Biochemist: The target is a Ruminococcus protein containing a family 65 carbohydrate binding module, and the binder is an antibody Fv.

Target: MQGATEPVDPVDPVDPDKPEQDPYVSIFWGAKSCGSWGQAVSVMTSKNYGSFDVSYLSSNGYFYVEYSGAENELELILQSWSGGANWARVQPSETGRANDHYYAKFTYADCVKELGAGFDKLDQLHAAAKNGDITVYSICYCTPAR

Starting design: VH: EVQLQESGPSLVKPSQTLSLTCSVTGDDTEFEDFSWIRKFPGNKLEYMGYINPSGKTNYHPSLKSRISITRDTSKNQHYLQLSSVTTEDTATYYCANLLQNYWGEGTLVTVSA VL: DIVLTQSPATLSVTPGDSVSLSCRASQSVRNSLHWYQQKSHESPRLLIKYASERFSGIPSRFSGSGSGTDFTLSINSVETEDFGMYFCQQQRIAPVTFGGGTKLEIK

In silico complex, binder last:
Amino acid sequence: MQGATEPVDPVDPVDPDKPEQDPYVSIFWGAKSCGSWGQAVSVMTSKNYGSFDVSYLSSNGYFYVEYSGAENELELILQSWSGGANWARVQPSETGRANDHYYAKFTYADCVKELGAGFDKLDQLHAAAKNGDITVYSICYCTPAR
Amino acid sequence: EVQLQESGPSLVKPSQTLSLTCSVTGDDTEFEDFSWIRKFPGNKLEYMGYINPSGKTNYHPSLKSRISITRDTSKNQHYLQLSSVTTEDTATYYCANLLQNYWGEGTLVTVSA
Amino acid sequence: DIVLTQSPATLSVTPGDSVSLSCRASQSVRNSLHWYQQKSHESPRLLIKYASERFSGIPSRFSGSGSGTDFTLSINSVETEDFGMYFCQQQRIAPVTFGGGTKLEIK
């Protein structure tokens, strides 16, 4: 396993320094690196026999990615073979620091806008580098508490 | 780093099937789309189609009756077959991963009697 | 299919000239438009990704602009190694398509 997601371990992404963190589902946990124009982490959705089930993700949530490298180098690329856009690039709505790493948030709304379709058309998710080296440690889908 | 290399015959007779292999070496590519592109003698590029990680294909409409793209993941190889070729299929054929910007060196295939 | 129309078909220039190459899409591809250079006997070389972002290692004399349907590749002060073919490519709407190309040649 080349740093692929552990499918059943959502516990480790909980940050004890942020006890009010939103509920989340873990998509990837580990450490995977890439350089310019690369994808550090790639995950297929469950309808494509992958580990990422999109069917119950809340429309008010967001992807949360923890990474290192340079703060502005992380993006998501969303792929649809089933009616959404090819290689849709999503920029973070927010970045910042989390412990010794950076974080990036990608809202559901921004993802749907760039994909041109709902998540039922999402076939593949990539955490990708723009022009520099990155290492991705986790990808979660977070839902604000009500 | 990923490297792609095309191989196959350089000369094919009209009405035969053109068969090419793309060999992939380097980092793991199990989550990648692989495409075939060709360049005609007049320097026009044509996107022929792709095969995605789940094994599904998407072909250019003008070719879909004659084209087959397949893969053997155990060998890290992708294959192009183009049936019923004519001299108009003379071109340099490339395999590529467009998302990560990897291109093979290309192989010239001439269709001639 | 999205048709990409490149103009001019051929551009003859002297080294040191500055040039602009046009790519027009038949419908919006937003910013999912990329520019490639291809010299004789070589594979395509990515120059500009997503309309305006120079790929790593590409000289600063290359720049891209535009969005939607109208895109421009600019080369400021052409150098002798810049002669060759230039193609635009879109990937937003399947199938992926390329423009017909612009040949940049020495006058």

Where does the antibody sit?

Structural biologist: Across a site built from the target's loop tryptophans Trp37, Trp81 and Trp87, strand residues such as Met44 and Arg89, and a helix bearing Lys113 and Glu114. Numbering is sequential along each chain, and I call antibody residues heavy or light. Every structure and binding effect here comes from computation, not experiment.

Biochemist: Should I prioritize a design with light R30Y and light F55P?

Structural biologist: No, predicted binding falls sharply. In the starting design, our baseline, light Arg30 forms a salt bridge with target Glu114 and a hydrogen bond to the Lys113 backbone, while light Phe55 rests against target Trp37. The variant cannot be placed reliably, and either change could be responsible.

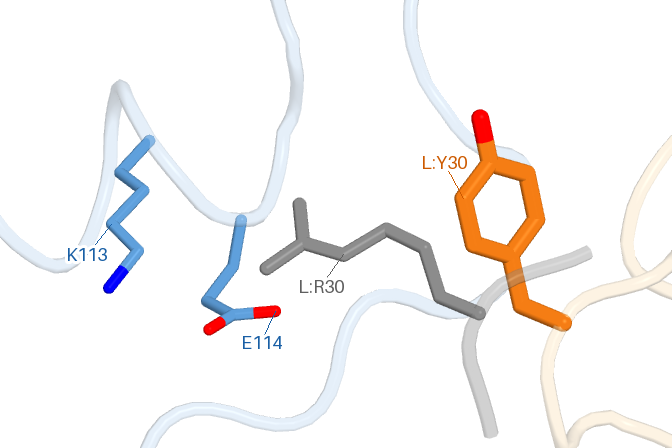
Light R30Y near target Lys113 and Glu114, with the old side chain gray, the new one orange and target residues blue. These views use one predicted model apiece and draw its polar contacts as dashes; the text follows the consensus of the predictions, so the two can differ.

Biochemist: Does heavy P53Y with heavy L98I retain, exceed or fall short of the baseline's binding?

Structural biologist: It falls far short in the prediction. Heavy Pro53 nestles against target Met44 and Trp81, whereas heavy Leu98 only grazes target Trp37. Tyrosine may be too large for the proline's place, but without a dependable model of the variant that remains a guess.

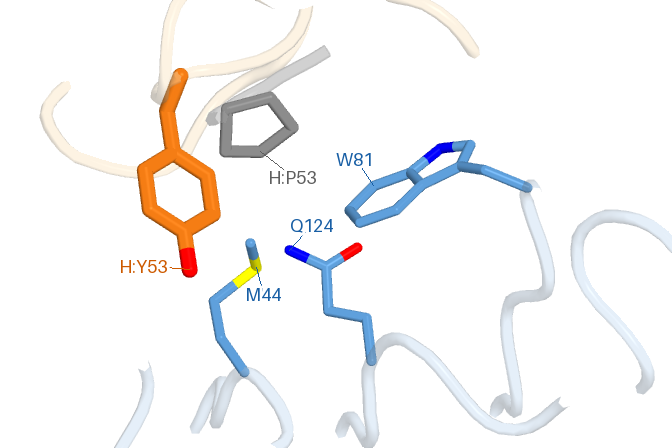
Heavy P53Y, laid onto the baseline's pose, with target Met44, Trp81 and Gln124.

Biochemist: How would you classify heavy F31M with light R30I?

Structural biologist: Strongly detrimental to computed affinity. Heavy Phe31 lies against target Ser42 and Met44, and its backbone hydrogen-bonds to Gln124. The design gives up both that aromatic ring and the charge that pairs with target Glu114. Its binding position is uncertain, so I cannot divide the blame.

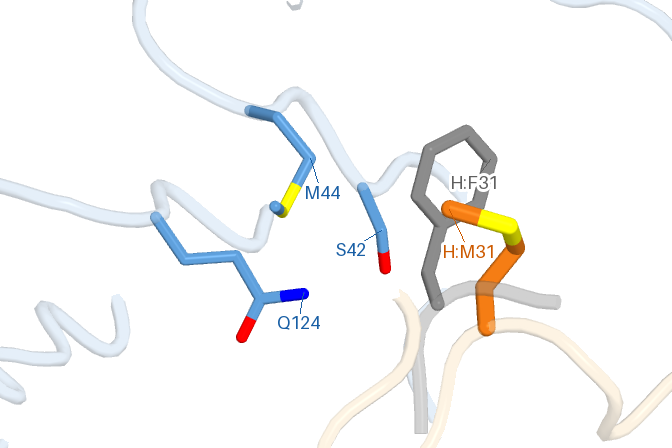
Heavy F31M, superimposed on the baseline's pose, with target Ser42, Met44 and Gln124.

Biochemist: What is the effect of light K49W?

Structural biologist: Negative, as modelled. This framework lysine touches target Trp37 and hydrogen-bonds to the Lys130 backbone, though it also sits near the like charge of Arg89. No convincing complex emerges with tryptophan. Perhaps added bulk or a lost bond outweighs any relief from repulsion.

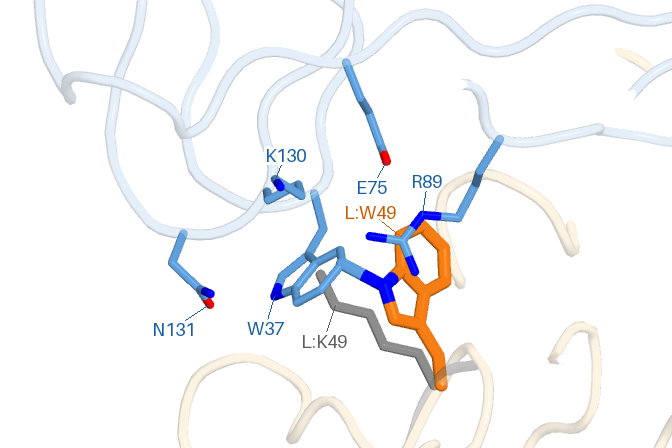
Light K49W with target Trp37, Arg89 and Lys130.

Biochemist: Would you prioritize heavy S54V with heavy T57A?

Structural biologist: Yes, predicted binding rises, and this becomes the baseline. Heavy Ser54 merely brushes target Met44 and Asn48, while valine settles against Met44. Heavy position 57 makes no lasting contact either way. Nonpolar packing on the methionine is a plausible reason, although neither change is tested alone.

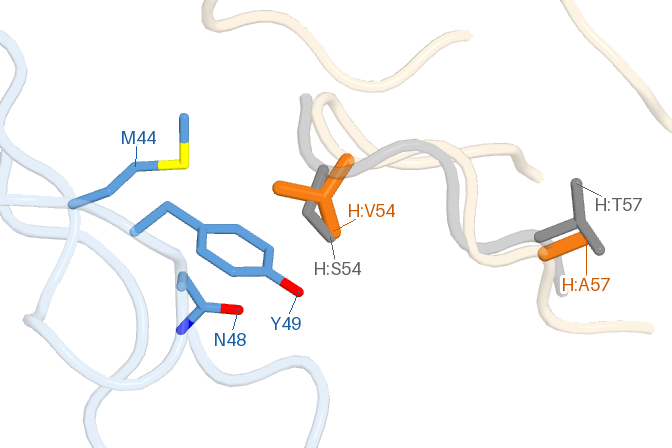
Heavy S54V and T57A with target Met44, Asn48 and Tyr49.

Biochemist: How does heavy N101D with light R92F compare with that baseline?

Structural biologist: Its computed binding falls far short. Heavy Asn101 leans on target Trp37, a contact aspartate loses. Light Arg92 touches target Ala85, shares a backbone hydrogen bond with Asn86 and bonds to the Glu114 backbone; phenylalanine keeps only the Ala85 contact. Losses on either chain could matter.

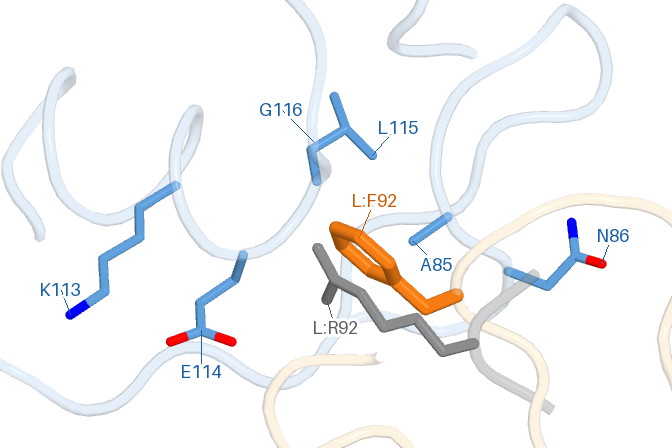
Light R92F with target Ala85, Asn86 and Glu114.

Biochemist: Is heavy N52V with light R30K enhancing, neutral or detrimental?

Structural biologist: Severely detrimental, by prediction. Valine still meets target Trp81, as heavy Asn52 does. Lysine, however, loses light Arg30's packing and hydrogen bond with target Lys113, suggesting that charge alone cannot replace arginine's reach and donor groups. Heavy Asn101 and light Leu46 also leave target Trp37.

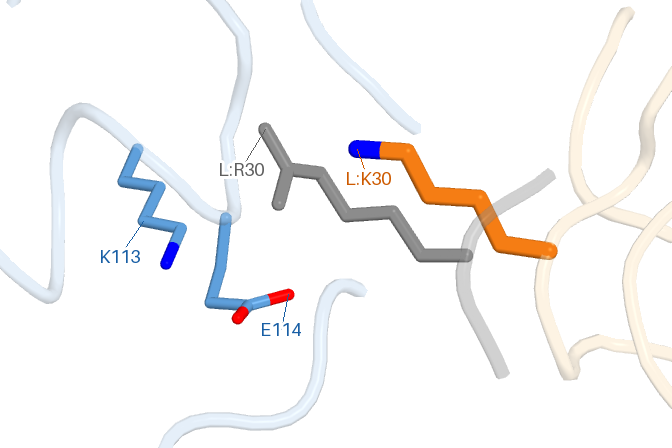
Light R30K with target Lys113 and Glu114.

Biochemist: Briefly, what is the effect of heavy N52H with heavy L98V?

Structural biologist: Very negative for modelled binding. Heavy Asn52 sits against target Trp81, and heavy Leu98 hardly reaches target Trp37. A histidine ring might crowd Trp81, but there is no trustworthy structure to show that or to clear the valine.

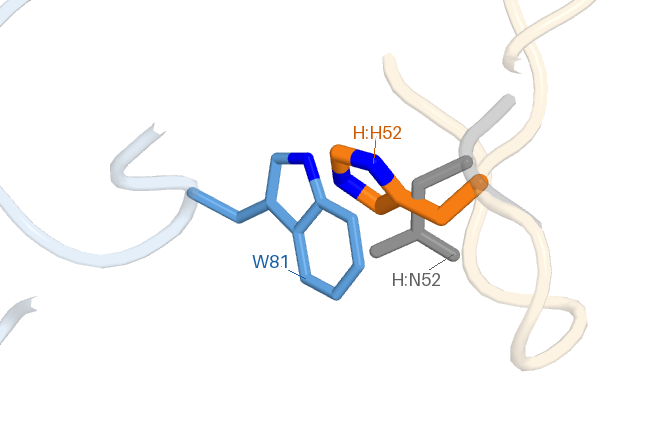
Heavy N52H beside target Trp81.

Biochemist: Should heavy Q100N be a priority to make?

Structural biologist: Yes, expected binding rises, so it joins the baseline. The shorter amide keeps the hydrogen bond to target Gln39. Elsewhere, heavy Val54 gains contact with target Asn48 and the light Gln91 backbone bonds to target Asn86, while heavy Asn101 and light Leu46 lose target Trp37. Shortening may let the surrounding loops sit better.

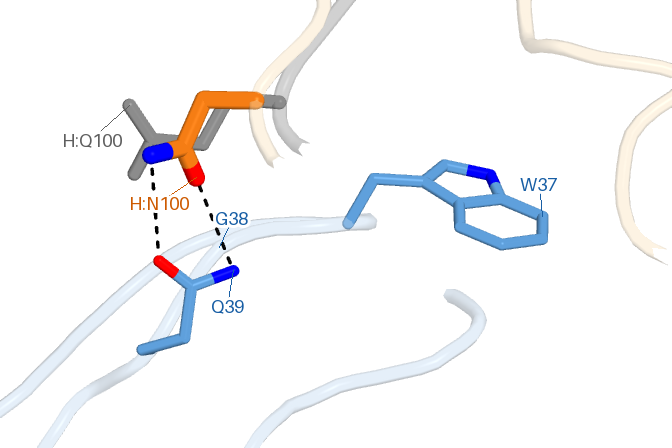
Heavy Q100N with target Trp37, Gly38 and Gln39.

Biochemist: Does heavy N100F with light R30K match, exceed or fall short of that?

Structural biologist: It falls short in predicted binding. Phenylalanine cannot make heavy Asn100's bond to target Gln39, and lysine scarcely reaches target Glu114, where light Arg30 has a salt bridge. The antibody shifts: heavy Asp28 and Glu30 pair with target Lys32, and heavy Phe31 moves against it, losing Met44 and Gln124. Heavy Asp33 also loses its bond to target Trp81. The new contacts apparently do not compensate.

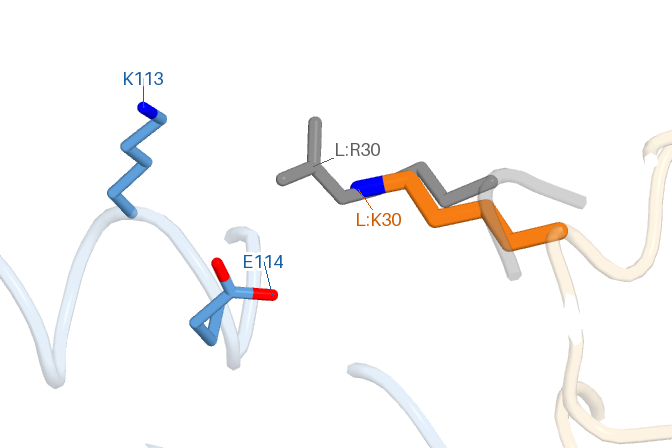
The light R30K change beside target Lys113 and Glu114.

Biochemist: How do you classify heavy D33E with heavy L99Q?

Structural biologist: Enhancing for computed affinity, and both carry forward. Heavy Asp33 hydrogen-bonds to target Gln79 and Trp81 and lies against Trp81 and Trp87; glutamate keeps just the Trp81 bond. Heavy Leu99 contacts target Gln39, Ile77, Trp87 and His126; glutamine keeps just Trp87. Heavy Pro53 also leaves target Met44, and light Gln91 leaves target Trp87. Light Arg30's charge no longer sits close to target Lys113's, which may help, but the contacts do not really explain the gain.

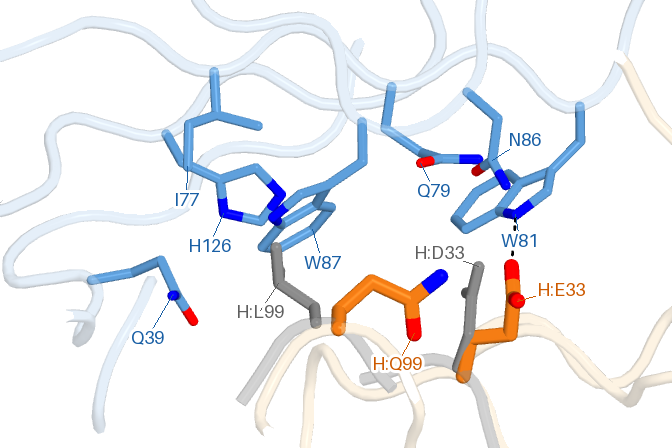
Heavy D33E and L99Q with target Gln39, Gln79, Trp81, Trp87 and His126.

Biochemist: What does light F55W do?

Structural biologist: Neutral is the prediction, so the baseline stays. Tryptophan rests on target Trp37 just as light Phe55 does, and the larger ring seems to add nothing.

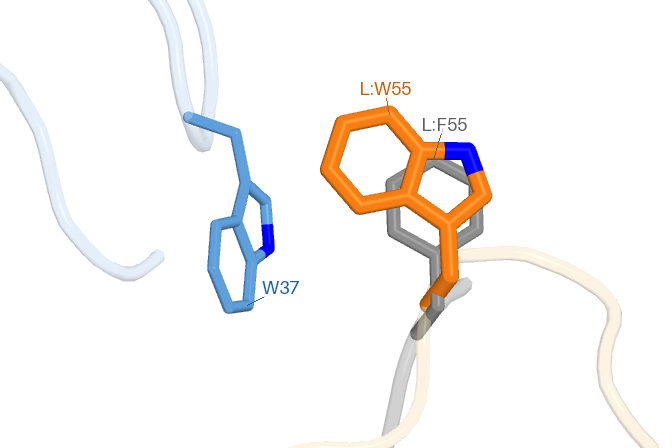
Light F55W beside target Trp37.

Biochemist: Should I prioritize light F55H?

Structural biologist: There is no particular reason to; modelled binding is about unchanged. Histidine lacks phenylalanine's steady contact with target Trp37, which suggests that this contact contributes little in the present baseline.

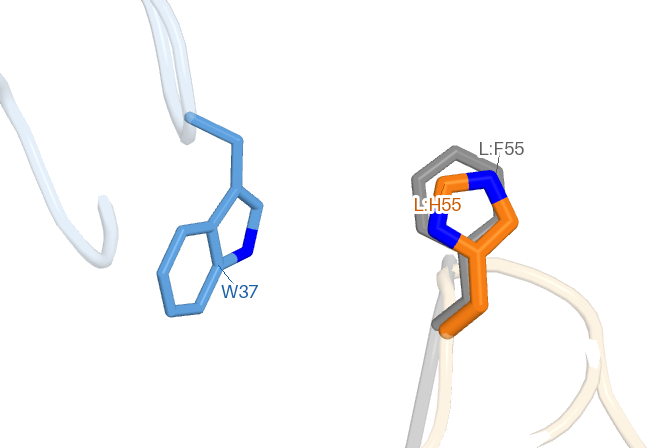
Light F55H beside target Trp37.

Biochemist: Does light F55Y retain, exceed or fall short of the baseline's binding?

Structural biologist: It is predicted to retain it. Tyrosine preserves the ring contact with target Trp37, with no apparent benefit from its hydroxyl. Light Phe55 stays.

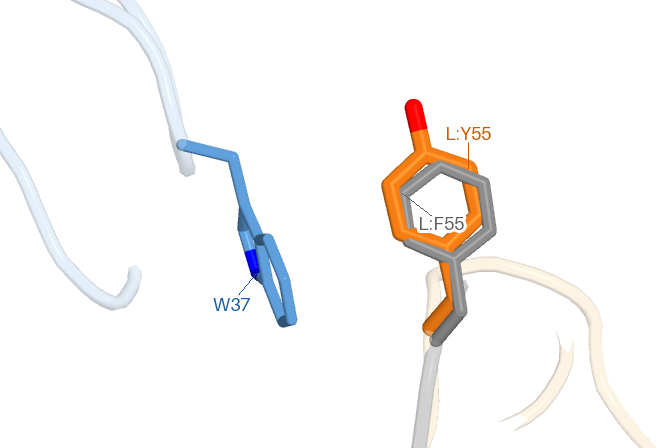
Light F55Y beside target Trp37.

Biochemist: How would you class heavy P53M with light K49L?

Structural biologist: Highly detrimental to expected affinity. Heavy Pro53 contacts target Trp81, and light Lys49 contacts target Trp37. The variant finds no reliable placement. Proline may hold its loop in shape, which would also fit the design with heavy P53Y, but losing the lysine could equally be the cause.

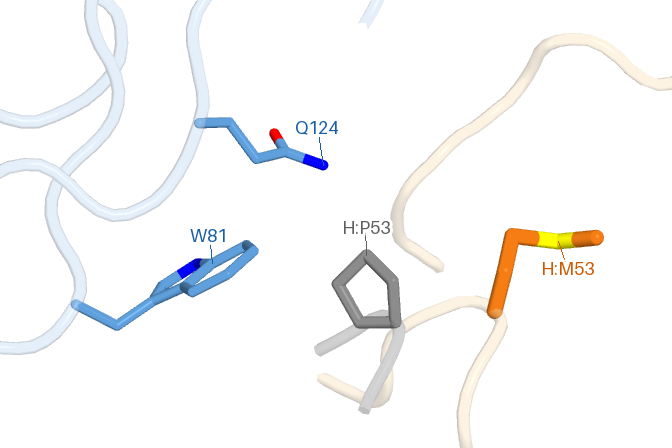
Heavy P53M, overlaid on the baseline's pose, with target Trp81 and Gln124.

Biochemist: And the effect of heavy N52L, in brief?

Structural biologist: Strongly negative for predicted binding. Leucine touches target Trp81 as asparagine does. Heavy Glu33 gains a bond to target Gln79, while light Gln91 loses its backbone bond to target Asn86. That exchange hardly explains so large a drop. Since designs with valine or histidine here also suffer, asparagine's particular size and polarity may matter.

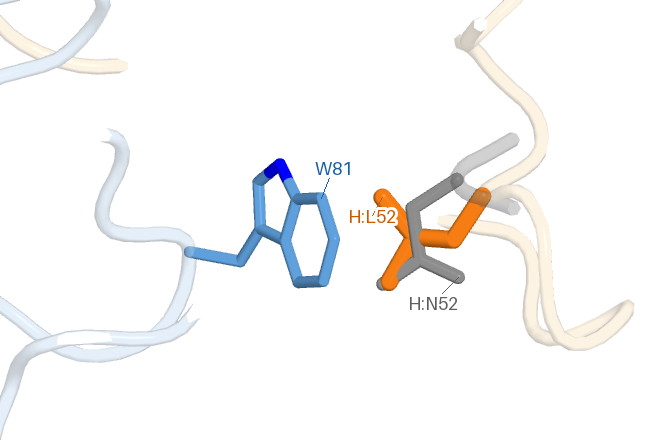
Heavy N52L beside target Trp81.

Biochemist: Which design comes out best overall?

Structural biologist: The one carrying heavy D33E, S54V, T57A, L99Q and Q100N, with the light chain unchanged. Its predicted binding is far better than the starting design's, and its interface is confidently modelled.

Final design: VH: EVQLQESGPSLVKPSQTLSLTCSVTGDDTEFEEFSWIRKFPGNKLEYMGYINPVGKANYHPSLKSRISITRDTSKNQHYLQLSSVTTEDTATYYCANLQNNYWGEGTLVTVSA VL: DIVLTQSPATLSVTPGDSVSLSCRASQSVRNSLHWYQQKSHESPRLLIKYASERFSGIPSRFSGSGSGTDFTLSINSVETEDFGMYFCQQQRIAPVTFGGGTKLEIK

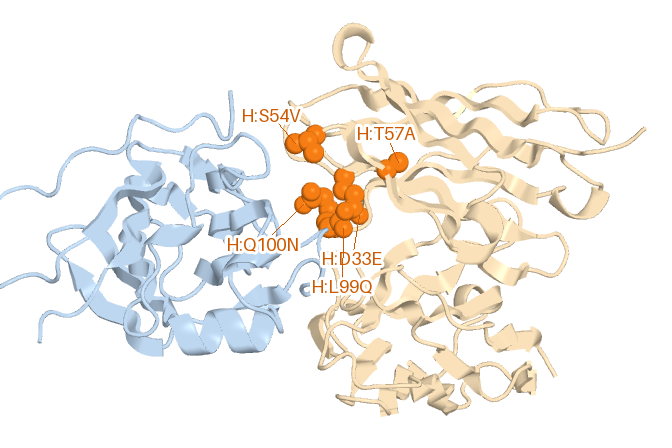
The whole final complex, with the target pale blue, the binder pale orange and side chains that differ from the start as orange spheres.

Biochemist: So what does this target want from a binder?

Structural biologist: The predictions favor surrounding target Trp81 with a hydrogen-bonding heavy Glu33, aromatic heavy Tyr50, and compact heavy Asn52 and Pro53. Nearby, heavy Phe31 lays a ring over target Ser42 and Met44, and the small nonpolar heavy Val54 meets target Asn48. Amides suit the third heavy loop: Gln99 against target Trp87, and the shorter Asn100 bonding to target Gln39. Of the adopted changes, only heavy Q100N shows its predicted benefit alone.

On the light chain, they favor keeping Arg30 and Arg92 for bonds around target Glu114, Lys49 beside target Trp37, and Tyr50 and acidic Glu53 against target Arg89, though that last pair is never varied. Light position 55 accepts several aromatic rings. They disfavor tryptophan at light 49, leucine at heavy 52 and, judging from paired changes, replacing heavy Pro53 or either of those arginines. Extra bulk or more contacts alone do not ensure better predicted binding.